# Designing a minibinder against a DUF4123 protein

The target is a DUF4123 domain-containing protein from Pseudomonadaceae.

Target sequence: MSEVRQGEQDWTQARTKGLRLMAIIEQAPLSMEQRQALANLQGARWPLMYQAELAQLRSDGPLLLDLSEQPFEQLLAIDELFASNLAGWLSTTLPADRLATHLGDALVCQDANDAVLLIRSYSAEVLPLLYQQSAQPWQRWLFGPLGTWWVKGEKHWQRLTGPALGDVPEYHPIRLDEPMMHSLQHDAQAEQLLAQTEHVAPQAFASDCHGERLQQIQDLLGTARAQGLQHPEDQSTFVLHSLITGDPLHQRPYWPELLRQVGDEQDTLENALATQEDA

Starting binder: SKKPRPQINNELYQILQVELIVLNTLLHEKSLSEKFTDEDLEKIKEFIEQLEDALDEMDETYEAGEEVKDTEENITLSEEVLKFIEHLFDKINA

Backbone model:
Amino acid sequence: MSEVRQGEQDWTQARTKGLRLMAIIEQAPLSMEQRQALANLQGARWPLMYQAELAQLRSDGPLLLDLSEQPFEQLLAIDELFASNLAGWLSTTLPADRLATHLGDALVCQDANDAVLLIRSYSAEVLPLLYQQSAQPWQRWLFGPLGTWWVKGEKHWQRLTGPALGDVPEYHPIRLDEPMMHSLQHDAQAEQLLAQTEHVAPQAFASDCHGERLQQIQDLLGTARAQGLQHPEDQSTFVLHSLITGDPLHQRPYWPELLRQVGDEQDTLENALATQEDA
Amino acid sequence: SKKPRPQINNELYQILQVELIVLNTLLHEKSLSEKFTDEDLEKIKEFIEQLEDALDEMDETYEAGEEVKDTEENITLSEEVLKFIEHLFDKINA
């Protein structure tokens, strides 16, 4: 009850300040009935996964609803209809299309080795951790145009506040430390690469055991990232080459030259390997 | 660059990419490629070229900000390369 009262106060205050009001829906877990309910709602929808690389994920990805011209009662109706699939709601200085791009950029982050990762930055599992960081330039960019953000957890809402700046601060990619990486987990790249390798070349594995195969890929991906391979395609090349030959690629005498070509000359690891005369 | 790009999350693209990596590894690692016939080696090079062309076209589409649709040509290519890779590994493991 106090959350509903505080939420209504925040909604009203946001409108008084001329801020826009948005909700975020998780699409992947929607029941058929909830998908029908979503299709019947009025208004434009804005997928957060706007990047061309994410097109196949987009229809099941997080969706932004513009509620700026709706009463608070509409949010309560959405909460009842979608339950745990309502990820949250927020106020912002941005129009819906620009907010969707802004939050879409927040889905892509980097770890301590500059490896590129995808995270659910809008979720109750991730967003509070991002908010709690200190003095990060990406925090000012991320939260700068945002007013109040109510994030729906399993049992309780969390209320976060931003400065509602009119001018969006300079973009900086979100950076994750090791503990946050571990807690977010699930190396989705490892699972995908395992499935792809089992489909294309299961004979590259020495073991038939799924868990051993996954562990081997996770270990090789970790090594690739620790060596400084930033792009997932180069990481996949490292892993597959090491699996197929049985000889970890970073242990080859020519490895420092391959790293130099990938890093300094911005070549792909695949192309650098193809010009290598001796394996 | 300021905005890191996420991995292309298209299943066919990812399979074609893995197939290309596998064929390049088998071709350029002498201890593996020496087990293949000249006919096999020629076919590896032909498939590498076809995979590179397909992936380059898909990359150009993504760079233009457009969605790539799975074409029948690329689905067929993927299936043909998959069978060929199985054949090559049978020779390595023989």

All structures and binding outcomes here are computed predictions, and none has been checked by experiment.

## The N-terminal loop and the helical contacts

Problem: The first mutant of the starting design, our initial incumbent, is P6L/N74A. Binder loop residue P6 rests against target Q51, E53, L54 and V108, while N74 has no steady partner. Does a longer hydrophobic side chain matter here?

Solution: Computed binding holds level. L6 meets the same target residues and A74 stays out of contact, so leucine seems simply to do proline's job.

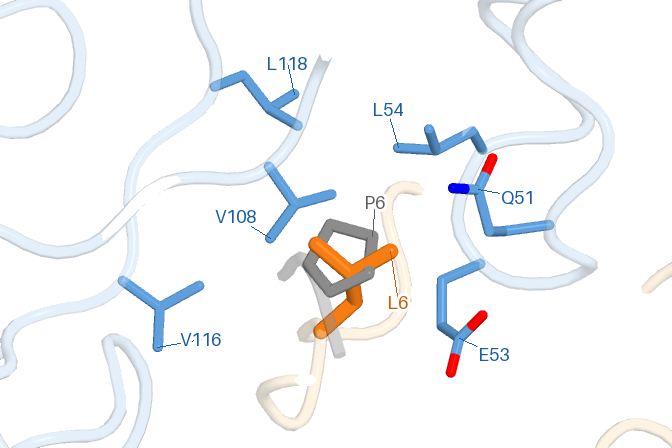
P6L near target Q51, E53, L54 and V108, with the old side chain gray, the new one orange and target residues blue. These views use one predicted model apiece and draw its polar contacts as dashes; only those that persist from model to model count as bonds in the text.

Problem: In L26F/I85T, binder L26 of helix 1 only grazes target I244, and I85 of helix 4 grazes target V200 and A201. What follows from enlarging one and shrinking the other?

Solution: The pair is computed to be neutral. F26 settles against target I244, and T85 still brushes V200. Binder Q14 loses its hydrogen bond to target Q196, so gains and losses may cancel.

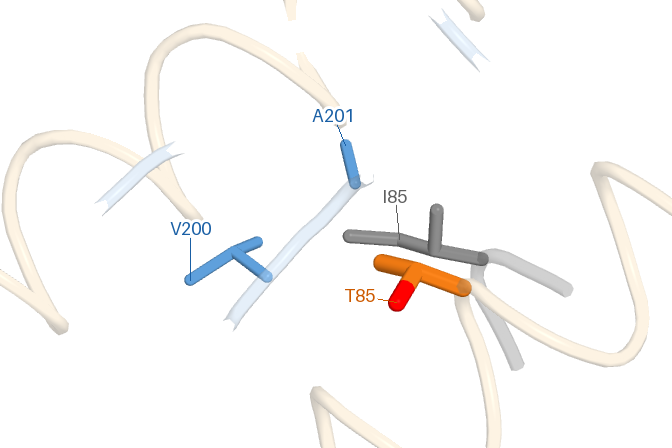
I85T beside target V200 and A201.

Problem: Binder N24, in helix 1, hydrogen-bonds to target E270, and E86, in helix 4, lightly touches target Q203. How does N24H/E86D fare?

Solution: Computed binding scarcely moves. H24 lies against target E270 without the hydrogen bond, while D86 forms one to target Q203. One polar contact may substitute for the other.

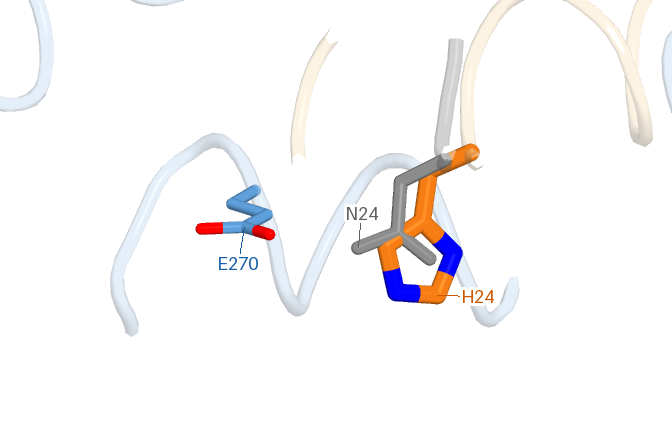
N24H beside target E270.

Problem: Binder loop residue Q7 leans on target P232, and E11, at the start of helix 1, bonds to target Q56 through its backbone. What does the positive charge of Q7R/E11R do?

Solution: It makes little difference to computed binding. R7 adds a salt bridge to target E233 and a hydrogen bond to the V116 backbone, and R11 keeps the backbone bond. Binder N9 loses its bond to target E53, perhaps offsetting the gains.

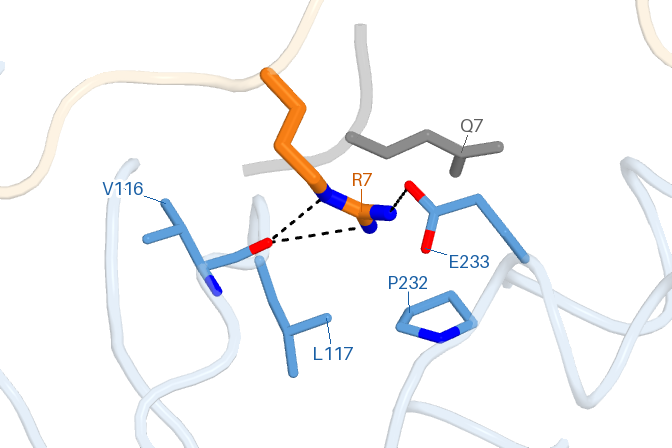
Q7R near target V116, P232 and E233, with the old binder laid onto the new pose.

## Helix 1 and the target's hydrophobic patch

Problem: Binder V18 sits against target Q196, V200 and L240, while E86 skims target Q203. What happens with V18Q/E86H?

Solution: Computed binding goes down. Q18 hydrogen-bonds to target Q196 but loses V200, binder V22 loses target A201, and H86 makes only glancing contacts. A polar amide probably suits this hydrophobic patch poorly, though H86 may contribute.

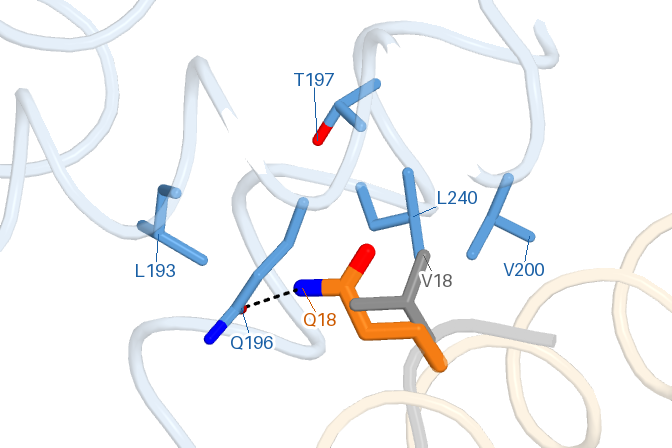
V18Q among target Q196, V200 and L240.

Problem: I21V/E67S shortens two binder side chains. I21 contacts target S236, T237 and L240, and loop residue E67 contacts target A55. Does their length matter?

Solution: Computed binding is essentially unchanged. V21 keeps target T237 and L240 and trades S236 for E270, while S67 merely brushes target A52. Valine apparently preserves enough of the hydrophobic contact.

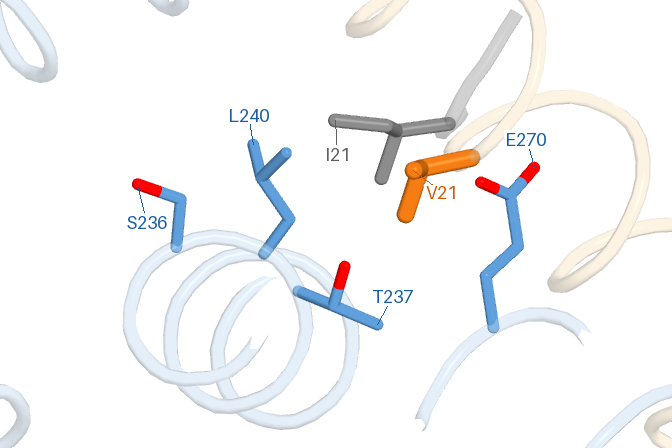
I21V near target S236, T237, L240 and E270.

Problem: Binder Q17 and E86 make only faint contact, with target E233 and Q203 respectively. What comes of Q17M/E86K?

Solution: The mutant ties with the incumbent in computed binding. M17 lies more fully against target E233, and K86 remains peripheral despite its reversed charge. Binder Q14 again loses its bond to target Q196, which suggests that this bond is dispensable.

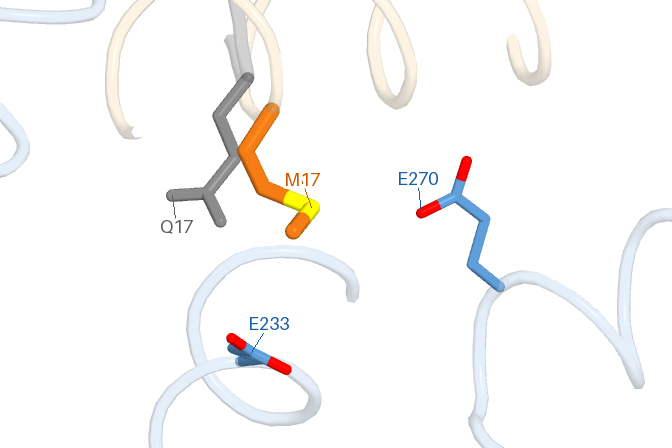
Q17M near target E233 and E270.

Problem: Binder I8, in the loop, grazes target E53, and E19 rests against target V200. How does I8Q/E19S compare?

Solution: These replacements are computed to be neutral. Q8 has no steady partner and S19 only skims target V200. Binder L82, I85 and F89 gain contacts with target V200, A201 and A204 respectively, so helix 4 may compensate.

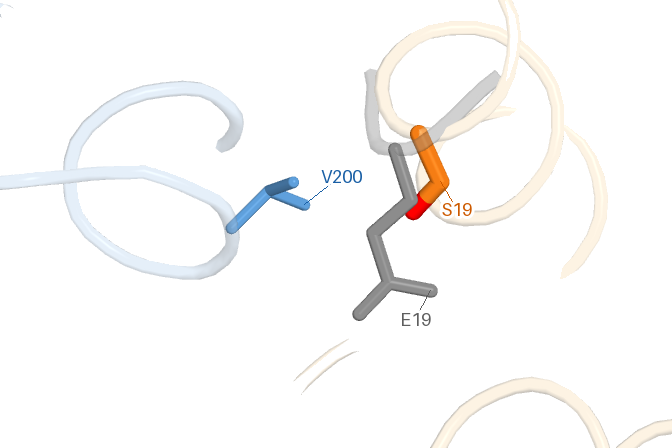
E19S beside target V200.

Problem: Binder T25 lies against target H241 and I244, and loop residue D70 just reaches target Q56. What is the effect of T25I/D70P?

Solution: Computed binding goes up, and this mutant becomes the incumbent. I25 keeps both partners and adds target L240, while binder I15 gains target Q196 and V200. Exchanging a hydroxyl for hydrocarbon plausibly suits the leucine and isoleucine nearby. P70 has no steady target contact but could stiffen its loop, so neither replacement can claim sole credit.

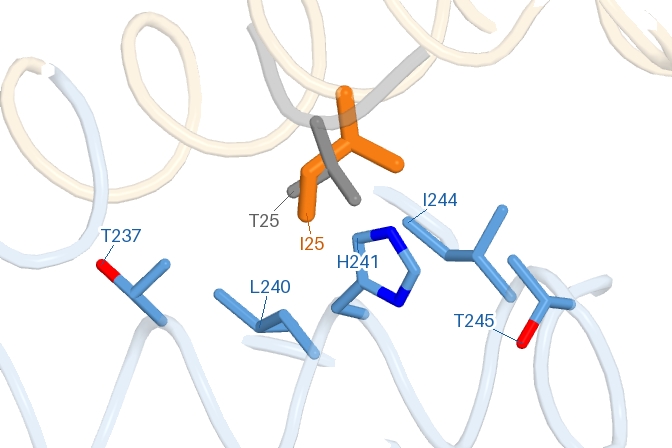
T25I among target L240, H241 and I244.

Problem: Now on the T25I/D70P background, binder Q14 hydrogen-bonds to target Q196, and L26 grazes target I244. Where does Q14N/L26Y lead?

Solution: The pair is computed to be unfavorable. The shorter N14 hardly reaches target Q196. Y26 meets target I244, but binder F89 loses both I244 and A201. The Q14 bond has vanished before without cost, so tyrosine may be disturbing F89 in a way that F26 did not, although the replacements cannot be separated.

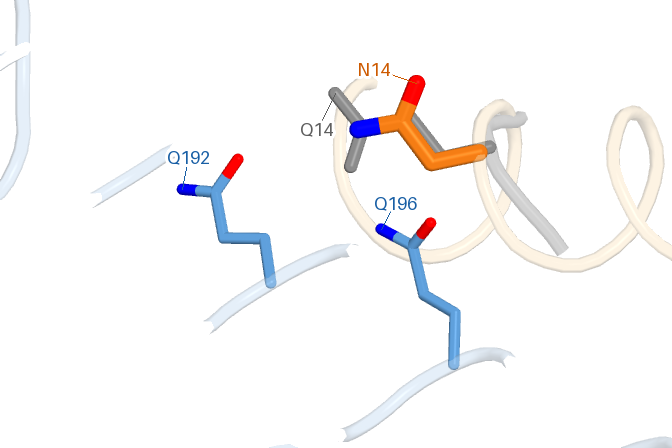
Q14N near target Q192 and Q196.

## Helix 4 and the loop after helix 1

Problem: Binder E29, just past helix 1, touches target T245 and forms a salt bridge with R252. Terminal S1 brushes target Y171. What does S1N/E29Q do?

Solution: Computed binding stays about the same. Q29 gives up the salt bridge but hydrogen-bonds to target H241 and keeps T245, while N1 remains marginal. A neutral polar side chain seems sufficient at position 29.

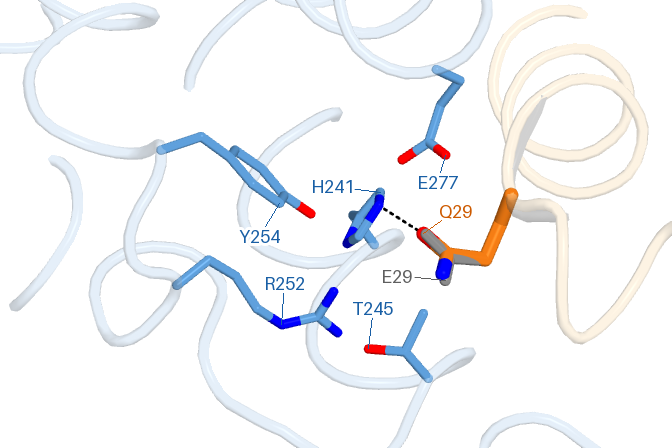
E29Q near target H241, T245 and R252, with the old binder laid onto the new pose.

Problem: Binder E19 contacts target V200, and I85 grazes target V200 and A201. How does this patch respond to E19V/I85M?

Solution: Down goes computed binding. V19 still contacts target V200 and M85 still grazes it, so the contacts do not explain the decline.

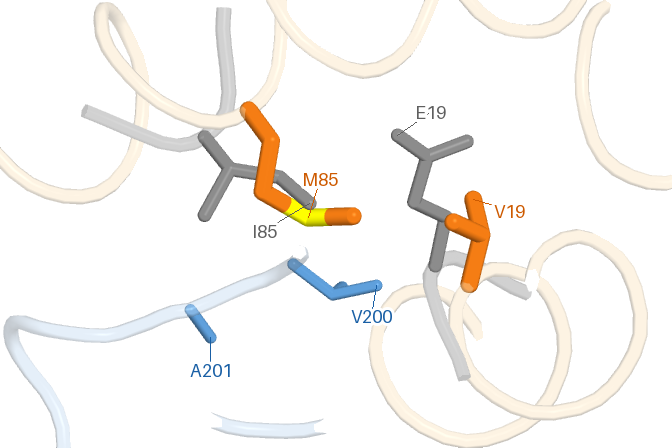
E19V and I85M near target V200 and A201.

Problem: Binder F89, in helix 4, lies against target A201, Q203 and I244, with E19 against target V200. What results from E19D/F89N?

Solution: Computed binding goes down sharply. N89 hydrogen-bonds to target Q203 and the V200 backbone but loses A201 and I244. D19 hardly reaches V200, and binder I15 loses target Q196, H199 and V200. Since a short serine at 19 was tolerated in an earlier mutant, losing the aromatic ring is the likelier cause, though aspartate may share the blame.

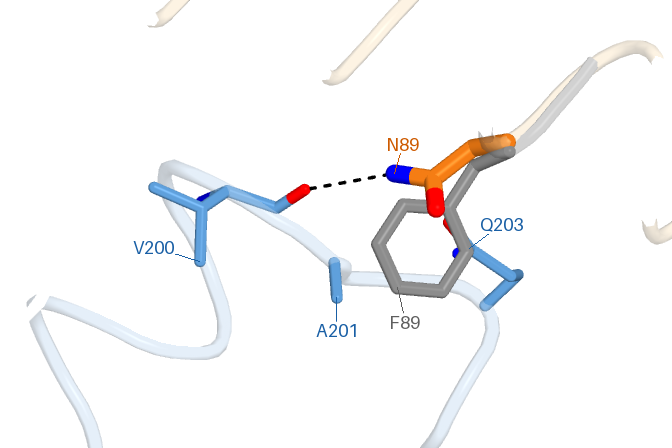
F89N near target V200, A201 and Q203, with the old binder laid onto the new pose.

Problem: E29F/I85Y introduces aromatic rings where binder E29 meets target T245 and R252, and where I85 skims target V200 and A201. How are they received?

Solution: Together they are computed to be unfavorable. F29 contacts target H241, T245 and R252 without a salt bridge, and Y85 rests on V200, but binder F89 loses target I244. Tyrosine may crowd F89, or phenylalanine may suit its polar surroundings less well than glutamate and glutamine do.

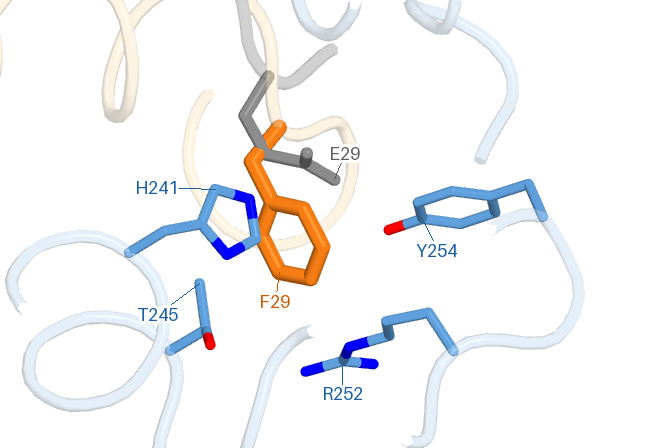
E29F near target H241, T245 and R252.

## The N-terminal loop and the start of helix 1

Problem: In the incumbent, binder S1 lightly touches target Y171, and E11 lightly touches target L57. Does S1A/E11Q change anything?

Solution: Computed binding remains level. A1 settles against target Y171, while Q11 only brushes target E53, Q56 and L57. As with E11R, swapping one long polar side chain for another appears to matter little.

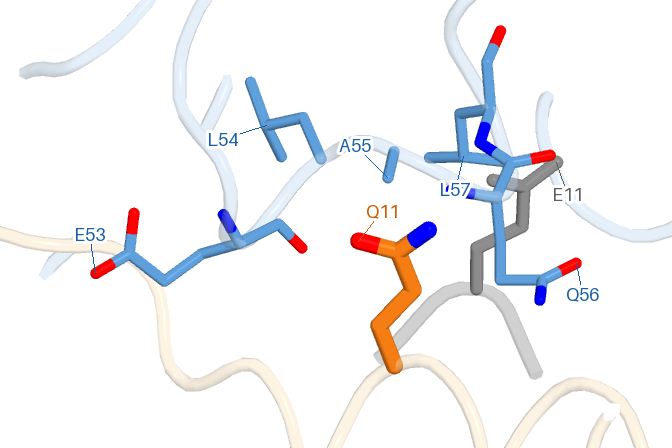
E11Q near target E53, Q56 and L57.

Problem: Binder P4 nestles against target V108, Q110, V116, Y171 and P173, whereas E11 just grazes target L57. What does P4R/E11P bring?

Solution: Computed binding goes up, and the mutant takes over as incumbent. The pose shifts, and binder K3 leaves target D105 and Y171. R4 now contacts target H231 and T268, forms a salt bridge with D234 and hydrogen-bonds to the D267 backbone. P11 rests against target E53 and L54. Arginine plausibly anchors the loop at an acidic site, and proline often suits a helix's first turn, but their contributions are not separable.

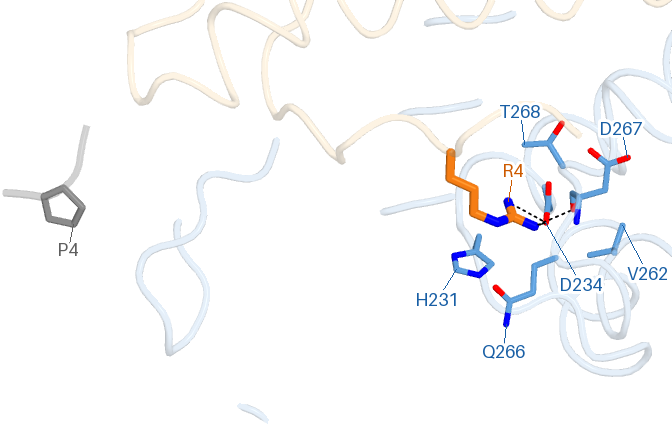
P4R near target H231, D234, D267 and T268, with the old binder laid onto the new pose.

## The whole interface

The best design carries P4R/E11P/T25I/D70P. Its predicted interface is confident, and its computed binding is above that of the start.

Final binder: SKKRRPQINNPLYQILQVELIVLNILLHEKSLSEKFTDEDLEKIKEFIEQLEDALDEMDETYEAGEEVKPTEENITLSEEVLKFIEHLFDKINA

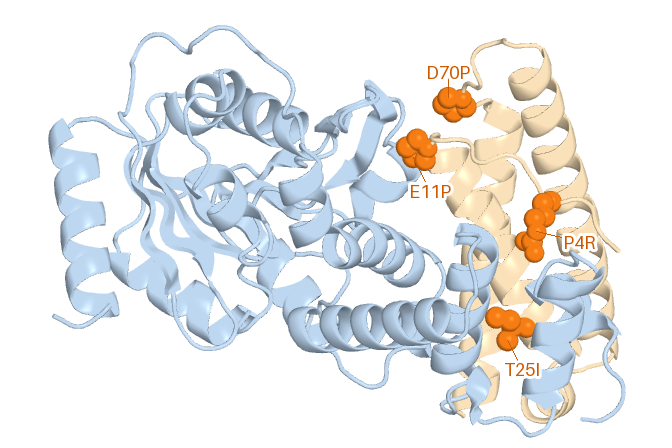
The final complex, with the target pale blue, the binder pale orange and side chains that differ from the start as orange spheres.

The predictions favor hydrophobic cover over target V200, A201, L240 and I244. Binder I15, V18, I21, V22 and I25 supply it from helix 1, joined by L82 and F89 from helix 4. They support keeping a small hydrophobic residue at 18, isoleucine or valine at 21, isoleucine at 25 and an aromatic ring at 89. At the N-terminal end, they favor arginine at 4, facing target D234, together with proline at 11. Proline at 70 accompanies I25, although its own role is unknown.

The polar rim looks more forgiving: glutamate or glutamine serves at 29, and asparagine or histidine at 24. The predictions argue against polar replacements at 18 and 89, even when these add hydrogen bonds. They also suggest caution with methionine or tyrosine at 85, tyrosine at 26 and phenylalanine at 29. Because all these replacements came in pairs, the preferences at single positions remain inferences.